# Reading a nanobody interface, mutation by mutation

The starting design is a nanobody that sits against the helices and neighbouring strands of an HTH domain-containing protein from Bacteroidota. All structures and binding effects here are computed estimates that only experiments could confirm.

Target sequence: MTTDIFDRIRRIDLLIRMKGTGTAAELAERLGISRAQVYEYINLMKGLGAPIKYCKYRQSYFYNEEGKFYTCFIHKDAAVLEIPQLHD

Starting nanobody: QVQLQESGGGLVQAGGSLRLSCAASGGTVSRYDMGWFRQAPGKEREFVAASLSGDGSAYYADSVRGRFTISRDNAKNTVYLEMNSLKPEDTAVYYCAAVDSDGGTLSEPDDYDFWGQGTQVTVSS

Co-folded model of the target and the binder:
Amino acid sequence: MTTDIFDRIRRIDLLIRMKGTGTAAELAERLGISRAQVYEYINLMKGLGAPIKYCKYRQSYFYNEEGKFYTCFIHKDAAVLEIPQLHD
Amino acid sequence: QVQLQESGGGLVQAGGSLRLSCAASGGTVSRYDMGWFRQAPGKEREFVAASLSGDGSAYYADSVRGRFTISRDNAKNTVYLEMNSLKPEDTAVYYCAAVDSDGGTLSEPDDYDFWGQGTQVTVSS
Repeated sequence: MTTDIFDRIRRIDLLIRMKGTGTAAELAERLGISRAQVYEYINLMKGLGAPIKYCKYRQSYFYNEEGKFYTCFIHKDAAVLEIPQLHD
Repeated sequence: QVQLQESGGGLVQAGGSLRLSCAASGGTVSRYDMGWFRQAPGKEREFVAASLSGDGSAYYADSVRGRFTISRDNAKNTVYLEMNSLKPEDTAVYYCAAVDSDGGTLSEPDDYDFWGQGTQVTVSS
């Protein structure tokens, strides 16, 4: 696989926040992965705490609560430091 | 319109094993994402396991992972739930469910359109 799993999670997160994923099959086609892999990513993200739901009328996954995924290392003293990759 | 009929429930001693069957009619199980749910008295229906149409990928609730196995027999148009190392906490009515694959997470009852009538599993200590 030529695409990093974290890059896939970032793309899925963006599409969920925009309510623009499509069905599992449509998302699979967009990402170039299987439908089974889409469910693996969705369930991985839910297991990490993401409040993902699916709306049959919109045909999209969405977050039931406001939030965002971060894929970065957080230092022990992170309360003093900003997370650098997400500020611009 | 697929119709689902569960069987294989019963009384079993803790640590024992049971295999539930979900026979389908009016449709072909290979076309559906299939799920097992359970409901104990006074509780909400909860996810147990799911199997995708196509490659048959399986997903399990944490409480049953490693103990339960979902499988398919397309020739018999049947889905199974093999339950090992049963605990009293597994006591519930077990339901088979199906959906024409589209979206969802497979782990929510609202993801599924077709339901069986359930089969009782009772695990005694």

Numbering is sequential along each chain, with no antibody scheme. The binder's CDR1 and CDR2 loops meet the target helix bearing R35, A36, Y39 and E40. CDR3 lies across target Y39 and Y61 and sets acidic side chains against target K46, K53 and K56. Each variant is compared with the parent sequence, meaning the best design so far.

## G to I at position 104

In CDR3, the backbone of G104 hydrogen-bonds to target Y61. Would isoleucine here make the binder better?

Probably not; predicted binding is worse, and the variant has no reliable placement on the target. The loop may need glycine's small size or backbone freedom.

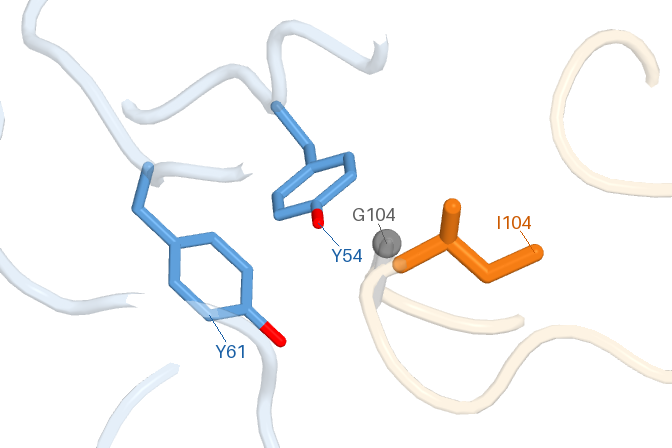
G to I at position 104 near target Y54 and Y61, with the old side chain gray, the new one orange and target residues blue. These views use one predicted model apiece and draw its polar contacts as dashes; the discussion ignores those that don't recur across predictions.

## L to I at position 52, Y to G at 59, D to K at 102, D to G at 111

In CDR2, L52 rests on target A36 and Y39, while Y59 lies against target Y39 and E40 and hydrogen-bonds to the A36 backbone. In CDR3, D102 bonds through its backbone to target Y39, and D111 grazes target K56. Is this variant a gain, a loss or neutral for binding?

A predicted loss, with no dependable binding geometry. Removing an aromatic ring and reversing a charge could each hurt.

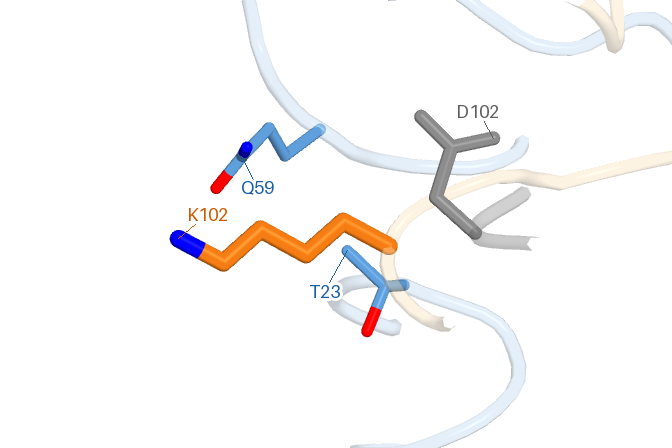
D to K at position 102, with target T23 and Q59.

## D to N at position 33, D to F at 102, D to G at 110

D33, in CDR1, forms a salt bridge with target R35. D102 has its backbone bond to target Y39, and D110 brushes target K56. Which bin fits: stronger binder, weaker binder or no change?

Weaker binder, by prediction, and its position is uncertain. Shedding so much negative charge may suit this basic surface poorly, though no single mutation can be blamed.

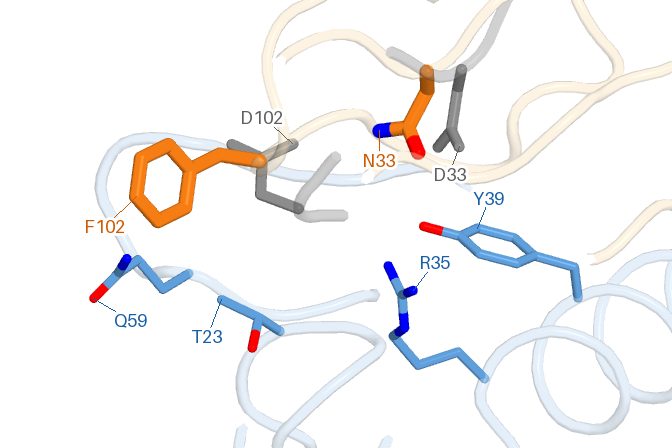
D to F at position 102 and D to N at 33, with target T23, R35, Y39 and Q59.

## S to E at position 30, G to D at 103, G to L at 104, T to L at 105

S30, in CDR1, makes no lasting contact. The G103 and G104 backbones bond to target Y39 and Y61 respectively, and T105 touches target I42 and hydrogen-bonds to target K46. Would you call the result a stronger or weaker binder?

Weaker, as modelled, without a trustworthy fit. Replacing both glycines may distort the turn of CDR3.

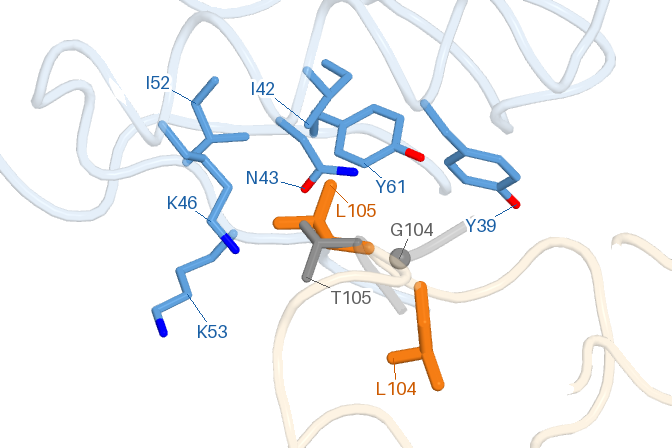
T to L at position 105 and G to L at 104, with target Y39, K46 and Y61 among their neighbours.

## Y to K at position 59, D to I at 102, G to I at 104

Y59 lies along the target helix, while D102 and G104 make backbone bonds to target Y39 and Y61. Does binding go up, go down or stay flat?

Down, in the prediction, and no clear complex emerges. The variant includes the isoleucine at 104 that loses on its own, which may be explanation enough.

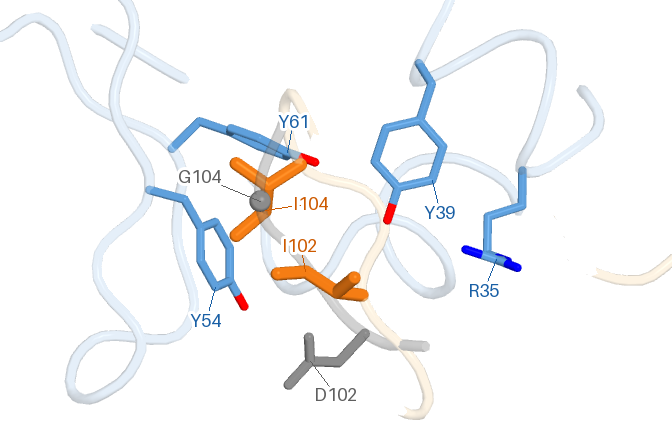
D to I at position 102 and G to I at 104, laid onto the earlier design's pose near target R35, Y39, Y54 and Y61.

## D to W at position 102

D102 meets target Y39 through its backbone. Would tryptophan make the binder better?

Probably not; computed binding is worse and the placement unreliable. The side chain seems to matter after all, perhaps through its size or charge.

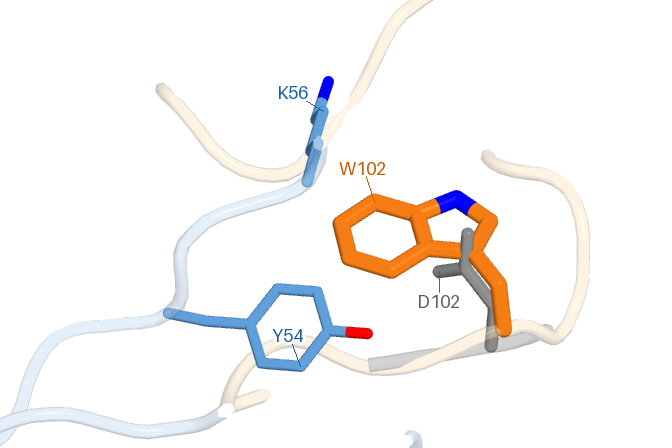
D to W at position 102, with target Y54 and K56.

## L to A at position 52, Y to R at 59, D to N at 102, G to L at 104

L52 and Y59 flank target Y39, and the D102 and G104 backbones bond to target Y39 and Y61. Is this a gain, a loss or neutral?

A predicted loss, with no settled arrangement. Thinner hydrophobic contact in CDR2 and crowding in CDR3 are both plausible causes.

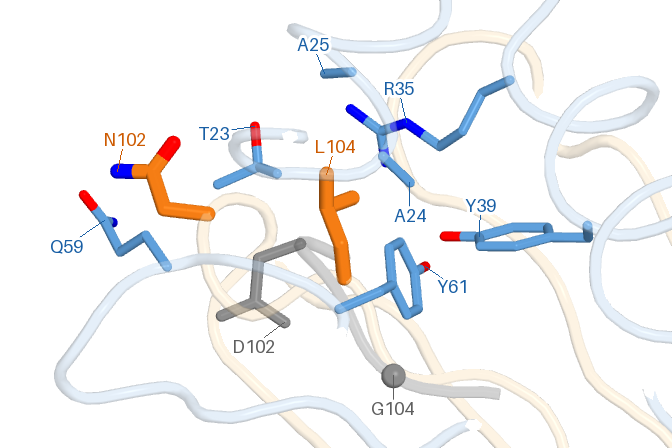
D to N at position 102 and G to L at 104, with target residues including T23, R35, Y39 and Y61.

## S to T at position 101

S101, in CDR3, has no persistent contact with the target. Where does threonine belong: stronger binder, weaker binder or no change?

No appreciable change is predicted, so the parent sequence stays. T101 also stays clear of the target, and its extra methyl group apparently adds little.

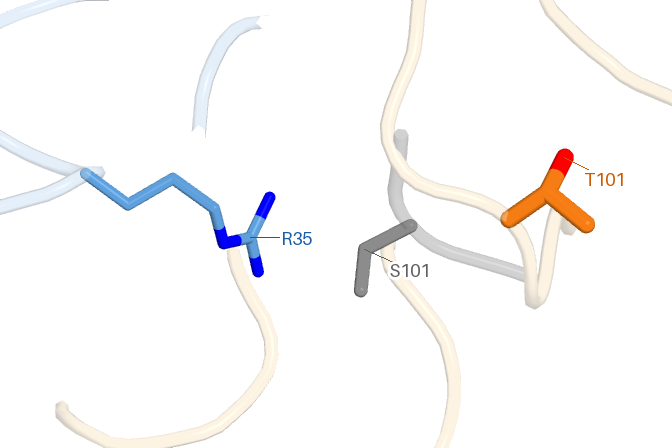
S to T at position 101, with target R35.

## V to S at position 99, D to E at 102, G to D at 103, T to L at 105

Within CDR3, V99 has no regular partner, the D102 and G103 backbones bond to target Y39, and T105 meets target I42 and K46. Would this binder be stronger or weaker?

Weaker, by prediction, and it cannot be placed with confidence. Keeping an acid at 102 is not enough here, possibly because a side chain at 103 disturbs the turn.

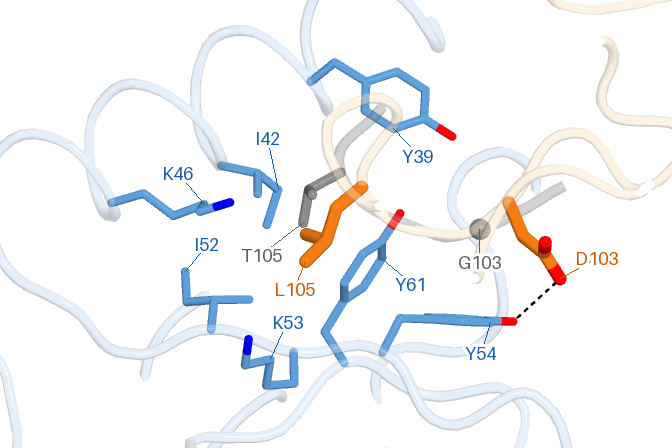
T to L at position 105 and G to D at 103, with target residues including Y39, I42, K46 and Y61.

## L to I at position 52, S to Y at 101, E to V at 108

L52 touches target A36 and Y39, S101 is unengaged, and E108, in CDR3, forms salt bridges with target K46 and K53. Is binding up, down or flat?

Down, as computed, with an uncertain fit. Valine cannot pair with lysines, though the other mutations may also contribute.

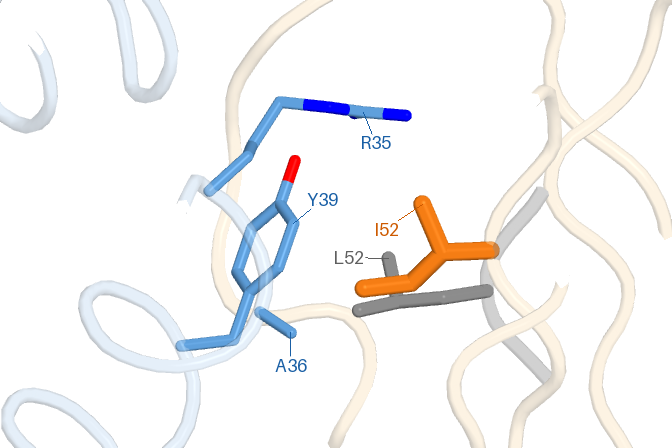
L to I at position 52, with target R35, A36 and Y39.

## Y to F at position 59

Y59 lies against target Y39 and E40 and hydrogen-bonds to the target A36 backbone. Would phenylalanine make the binder better?

Probably, yes; predicted binding improves, and this variant becomes the parent sequence. F59 keeps the ring contacts without the hydrogen bond, while D102 trades its bond to target Y39 for contact with target T23. The ring seems to be what counts, and dropping the hydroxyl may let the binder settle differently.

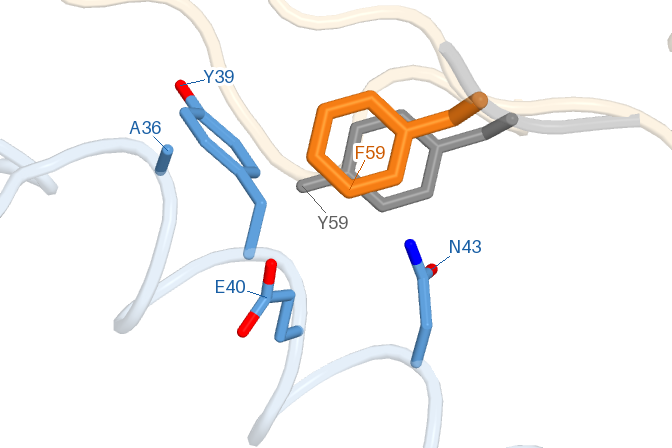
Y to F at position 59, with target A36, Y39, E40 and N43.

## V to I at position 29, T to I at 105, S to T at 107

V29, in CDR1, is not a steady part of the interface. T105 touches target I42, and both T105 and S107 hydrogen-bond to target K46. Is the variant a gain, a loss or neutral?

A predicted gain, and all three mutations carry forward. I105 nestles against target K46 and Y61, T107 only skims target N43 and K46, and I29 stays unengaged. Hydrophobic contact at 105 may outweigh the lost hydrogen bonds, although that mutation is not tested alone.

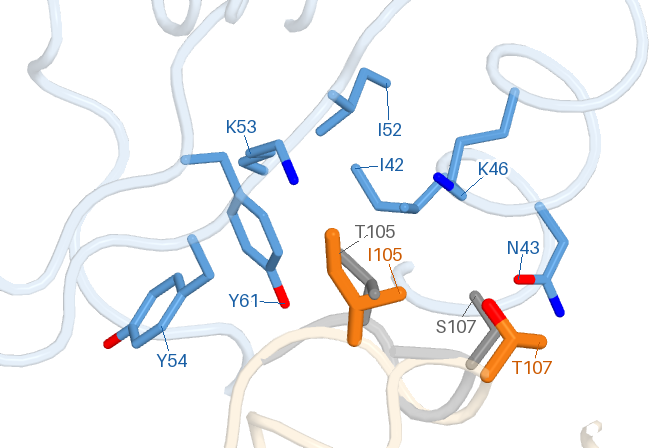
T to I at position 105 and S to T at 107, with target residues including I42, N43, K46 and Y61.

## D to N at position 33, V to S at 99, S to I at 101, E to D at 108

In the current parent sequence, D33 pairs with target R35, and the S101 backbone also bonds to R35. V99 grazes target K56, and E108 grazes target K46. Stronger binder, weaker binder or no change?

Stronger binder, by prediction, and this is the new parent sequence. N33 hydrogen-bonds to target R35 and Y39, I101 lies against target Y54 and K56, D108 pairs with target K53, and S99 sits free. D102 gains a salt bridge to target R35 and contacts with target T23 and A24. These additions appear to outweigh lost contacts between F59, G104 and D111 and target A36, Y61 and K56 respectively.

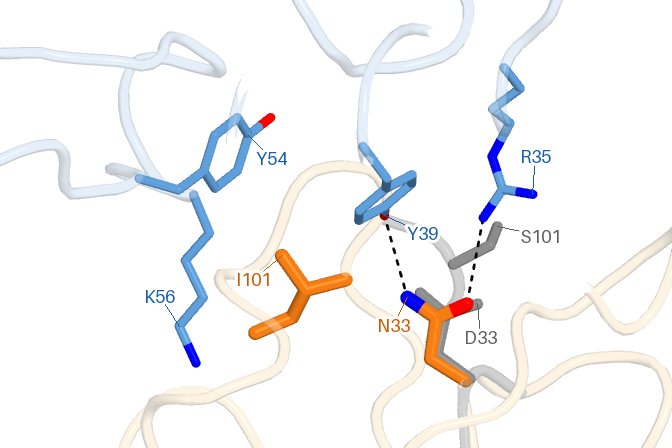
S to I at position 101 and D to N at 33 near target R35, Y39, Y54 and K56, with the old binder laid onto the new pose.

## N to G at position 33, I to Q at 101, G to P at 103

N33 bonds to target R35 and Y39, I101 leans on target Y54 and K56, and the G103 backbone bonds to target Y39 and Y61. Would the result be stronger or weaker?

Neither; predicted binding is comparable, and the parent sequence stays. G33 and Q101 disengage, and D102 leaves target T23 and A24. P103 keeps the bond to target Y39, while F59 and G104 regain target A36 and Y61. Proline might compensate by stiffening the loop, but the contacts do not explain the tie.

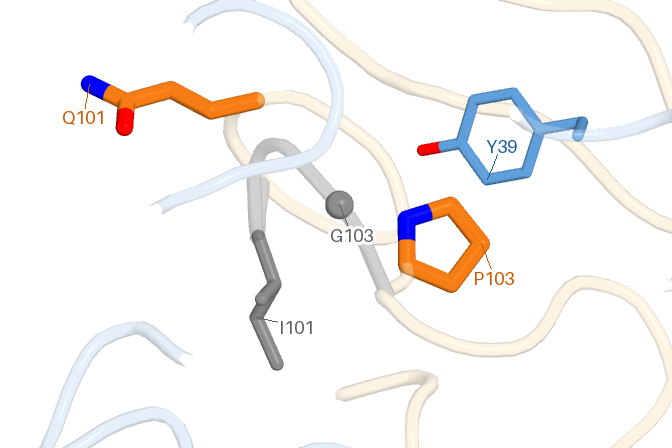
G to P at position 103 and I to Q at 101 near target Y39, with the old binder laid onto the new pose.

## N to D at position 33

N33 hydrogen-bonds to target R35 and Y39. With aspartate restored, is binding up, down or flat?

Down, in the prediction. D33 forms a salt bridge with target R35 but gives up Y39, and the S53 and G103 backbones lose their bonds to target R35 and Y61. Asparagine can donate hydrogen bonds as well as accept them, and a second acid may compete with D102 for the arginine.

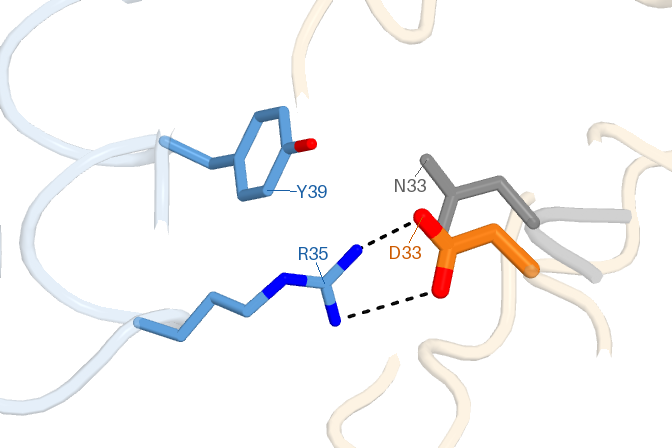
N to D at position 33, with target R35 and Y39.

## D to M at position 102

D102 now pairs with target R35, touches target A24 and hydrogen-bonds to target T23, the A25 backbone and, through its own backbone, Y54. Would methionine make the binder better?

Probably not; modelled binding is worse. M102 touches target T23 and makes a backbone bond with target A24, but the salt bridge is gone. This polar site seems to want a compact carboxylate.

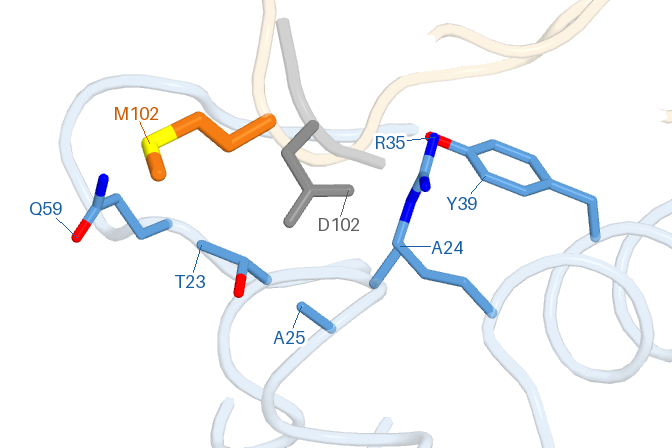
D to M at position 102, with target residues including T23, A24, A25 and R35.

## N to S at position 33, D to G at 55, I to V at 101

N33 bonds to target R35 and Y39, D55 in CDR2 brushes target A36, and I101 meets target Y54 and K56. Is this a gain, a loss or neutral?

A large predicted loss. S33 and G55 make no lasting contact, V101 keeps the same partners, and L52 picks up target R35. The missing N33 bonds may contribute, but the variant with G33 also lacks them and holds level, so the size of the drop is unexplained.

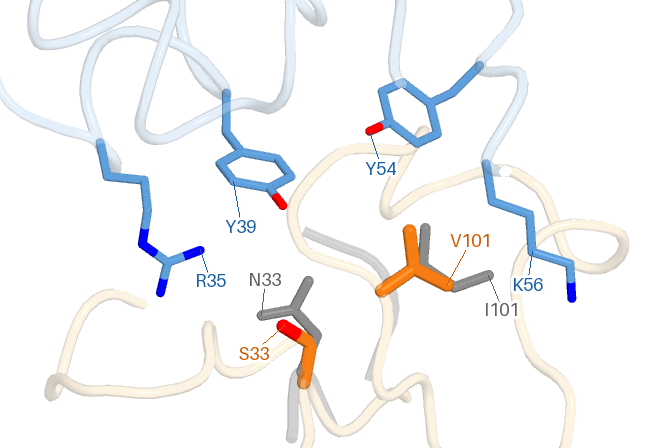
I to V at position 101 and N to S at 33, with target R35, Y39, Y54 and K56.

## L to V at position 52, G to V at 103, D to E at 108

L52 rests on target A36 and Y39, the G103 backbone bonds to target Y39 and Y61, and D108 pairs with target K53. Stronger binder, weaker binder or no change?

A much weaker binder, by prediction. V52 loses target A36, V103 presses on target Y39 and loses Y61, and E108 switches to target K46. I101 also leaves target Y54 and K56, and D102 loses its bond to target T23. Valine at 103 may displace the loop, though the three effects cannot be separated.

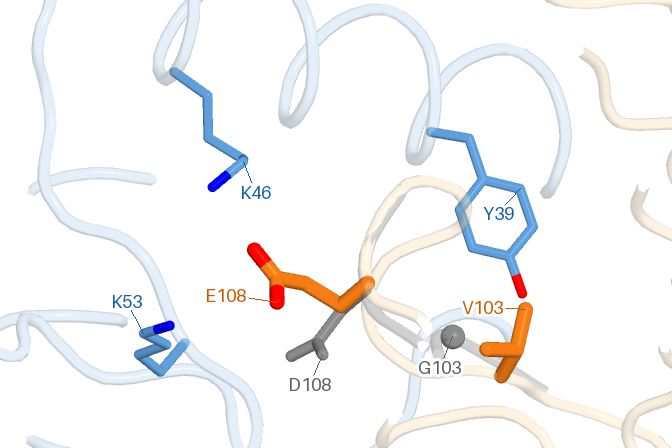
G to V at position 103 and D to E at 108 near target Y39, K46 and K53, with the old binder laid onto the new pose.

## What this target wants from a binder

The best design carries I29, N33, F59, S99, I101, I105, T107 and D108. It is predicted to bind far better than the start, with moderate confidence in its modelled interface.

Final nanobody: QVQLQESGGGLVQAGGSLRLSCAASGGTISRYNMGWFRQAPGKEREFVAASLSGDGSAFYADSVRGRFTISRDNAKNTVYLEMNSLKPEDTAVYYCAASDIDGGILTDPDDYDFWGQGTQVTVSS

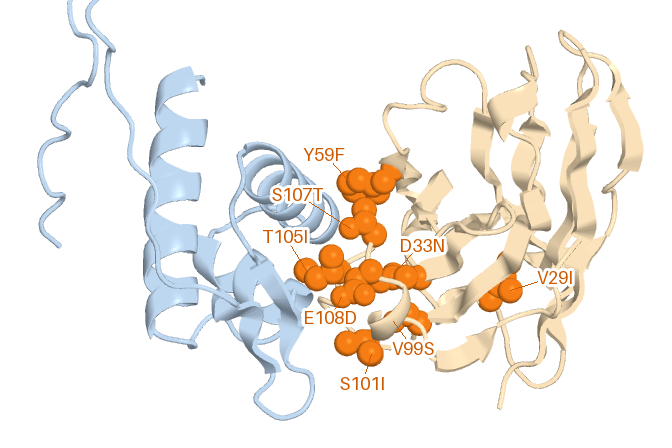
The final complex, with the target pale blue, the binder pale orange and side chains that differ from the start as orange spheres.

The predictions favor hydrophobic side chains around target Y39, supplied by binder L52, F59 and L106. The best design also sets I101 against target Y54 and K56, and I105 against target K46, I52, K53, Y54 and Y61, though neither isoleucine is tested alone.

At target R35, the predictions favor aspartate at binder position 102, with neutral hydrogen bonding from N33 and S53. Binder D108 and D113 supply acidic partners for target K53 and K56.

The modelled results argue against bulky hydrophobic residues at 102 or 104, and against a second acid at 33 once D102 holds the arginine. Glycine is the safest choice at 103, although proline is tolerated in one combination. Removing the ring at 59, shrinking L52 and losing the acid at 108 also call for caution, on the weaker evidence of combined mutations.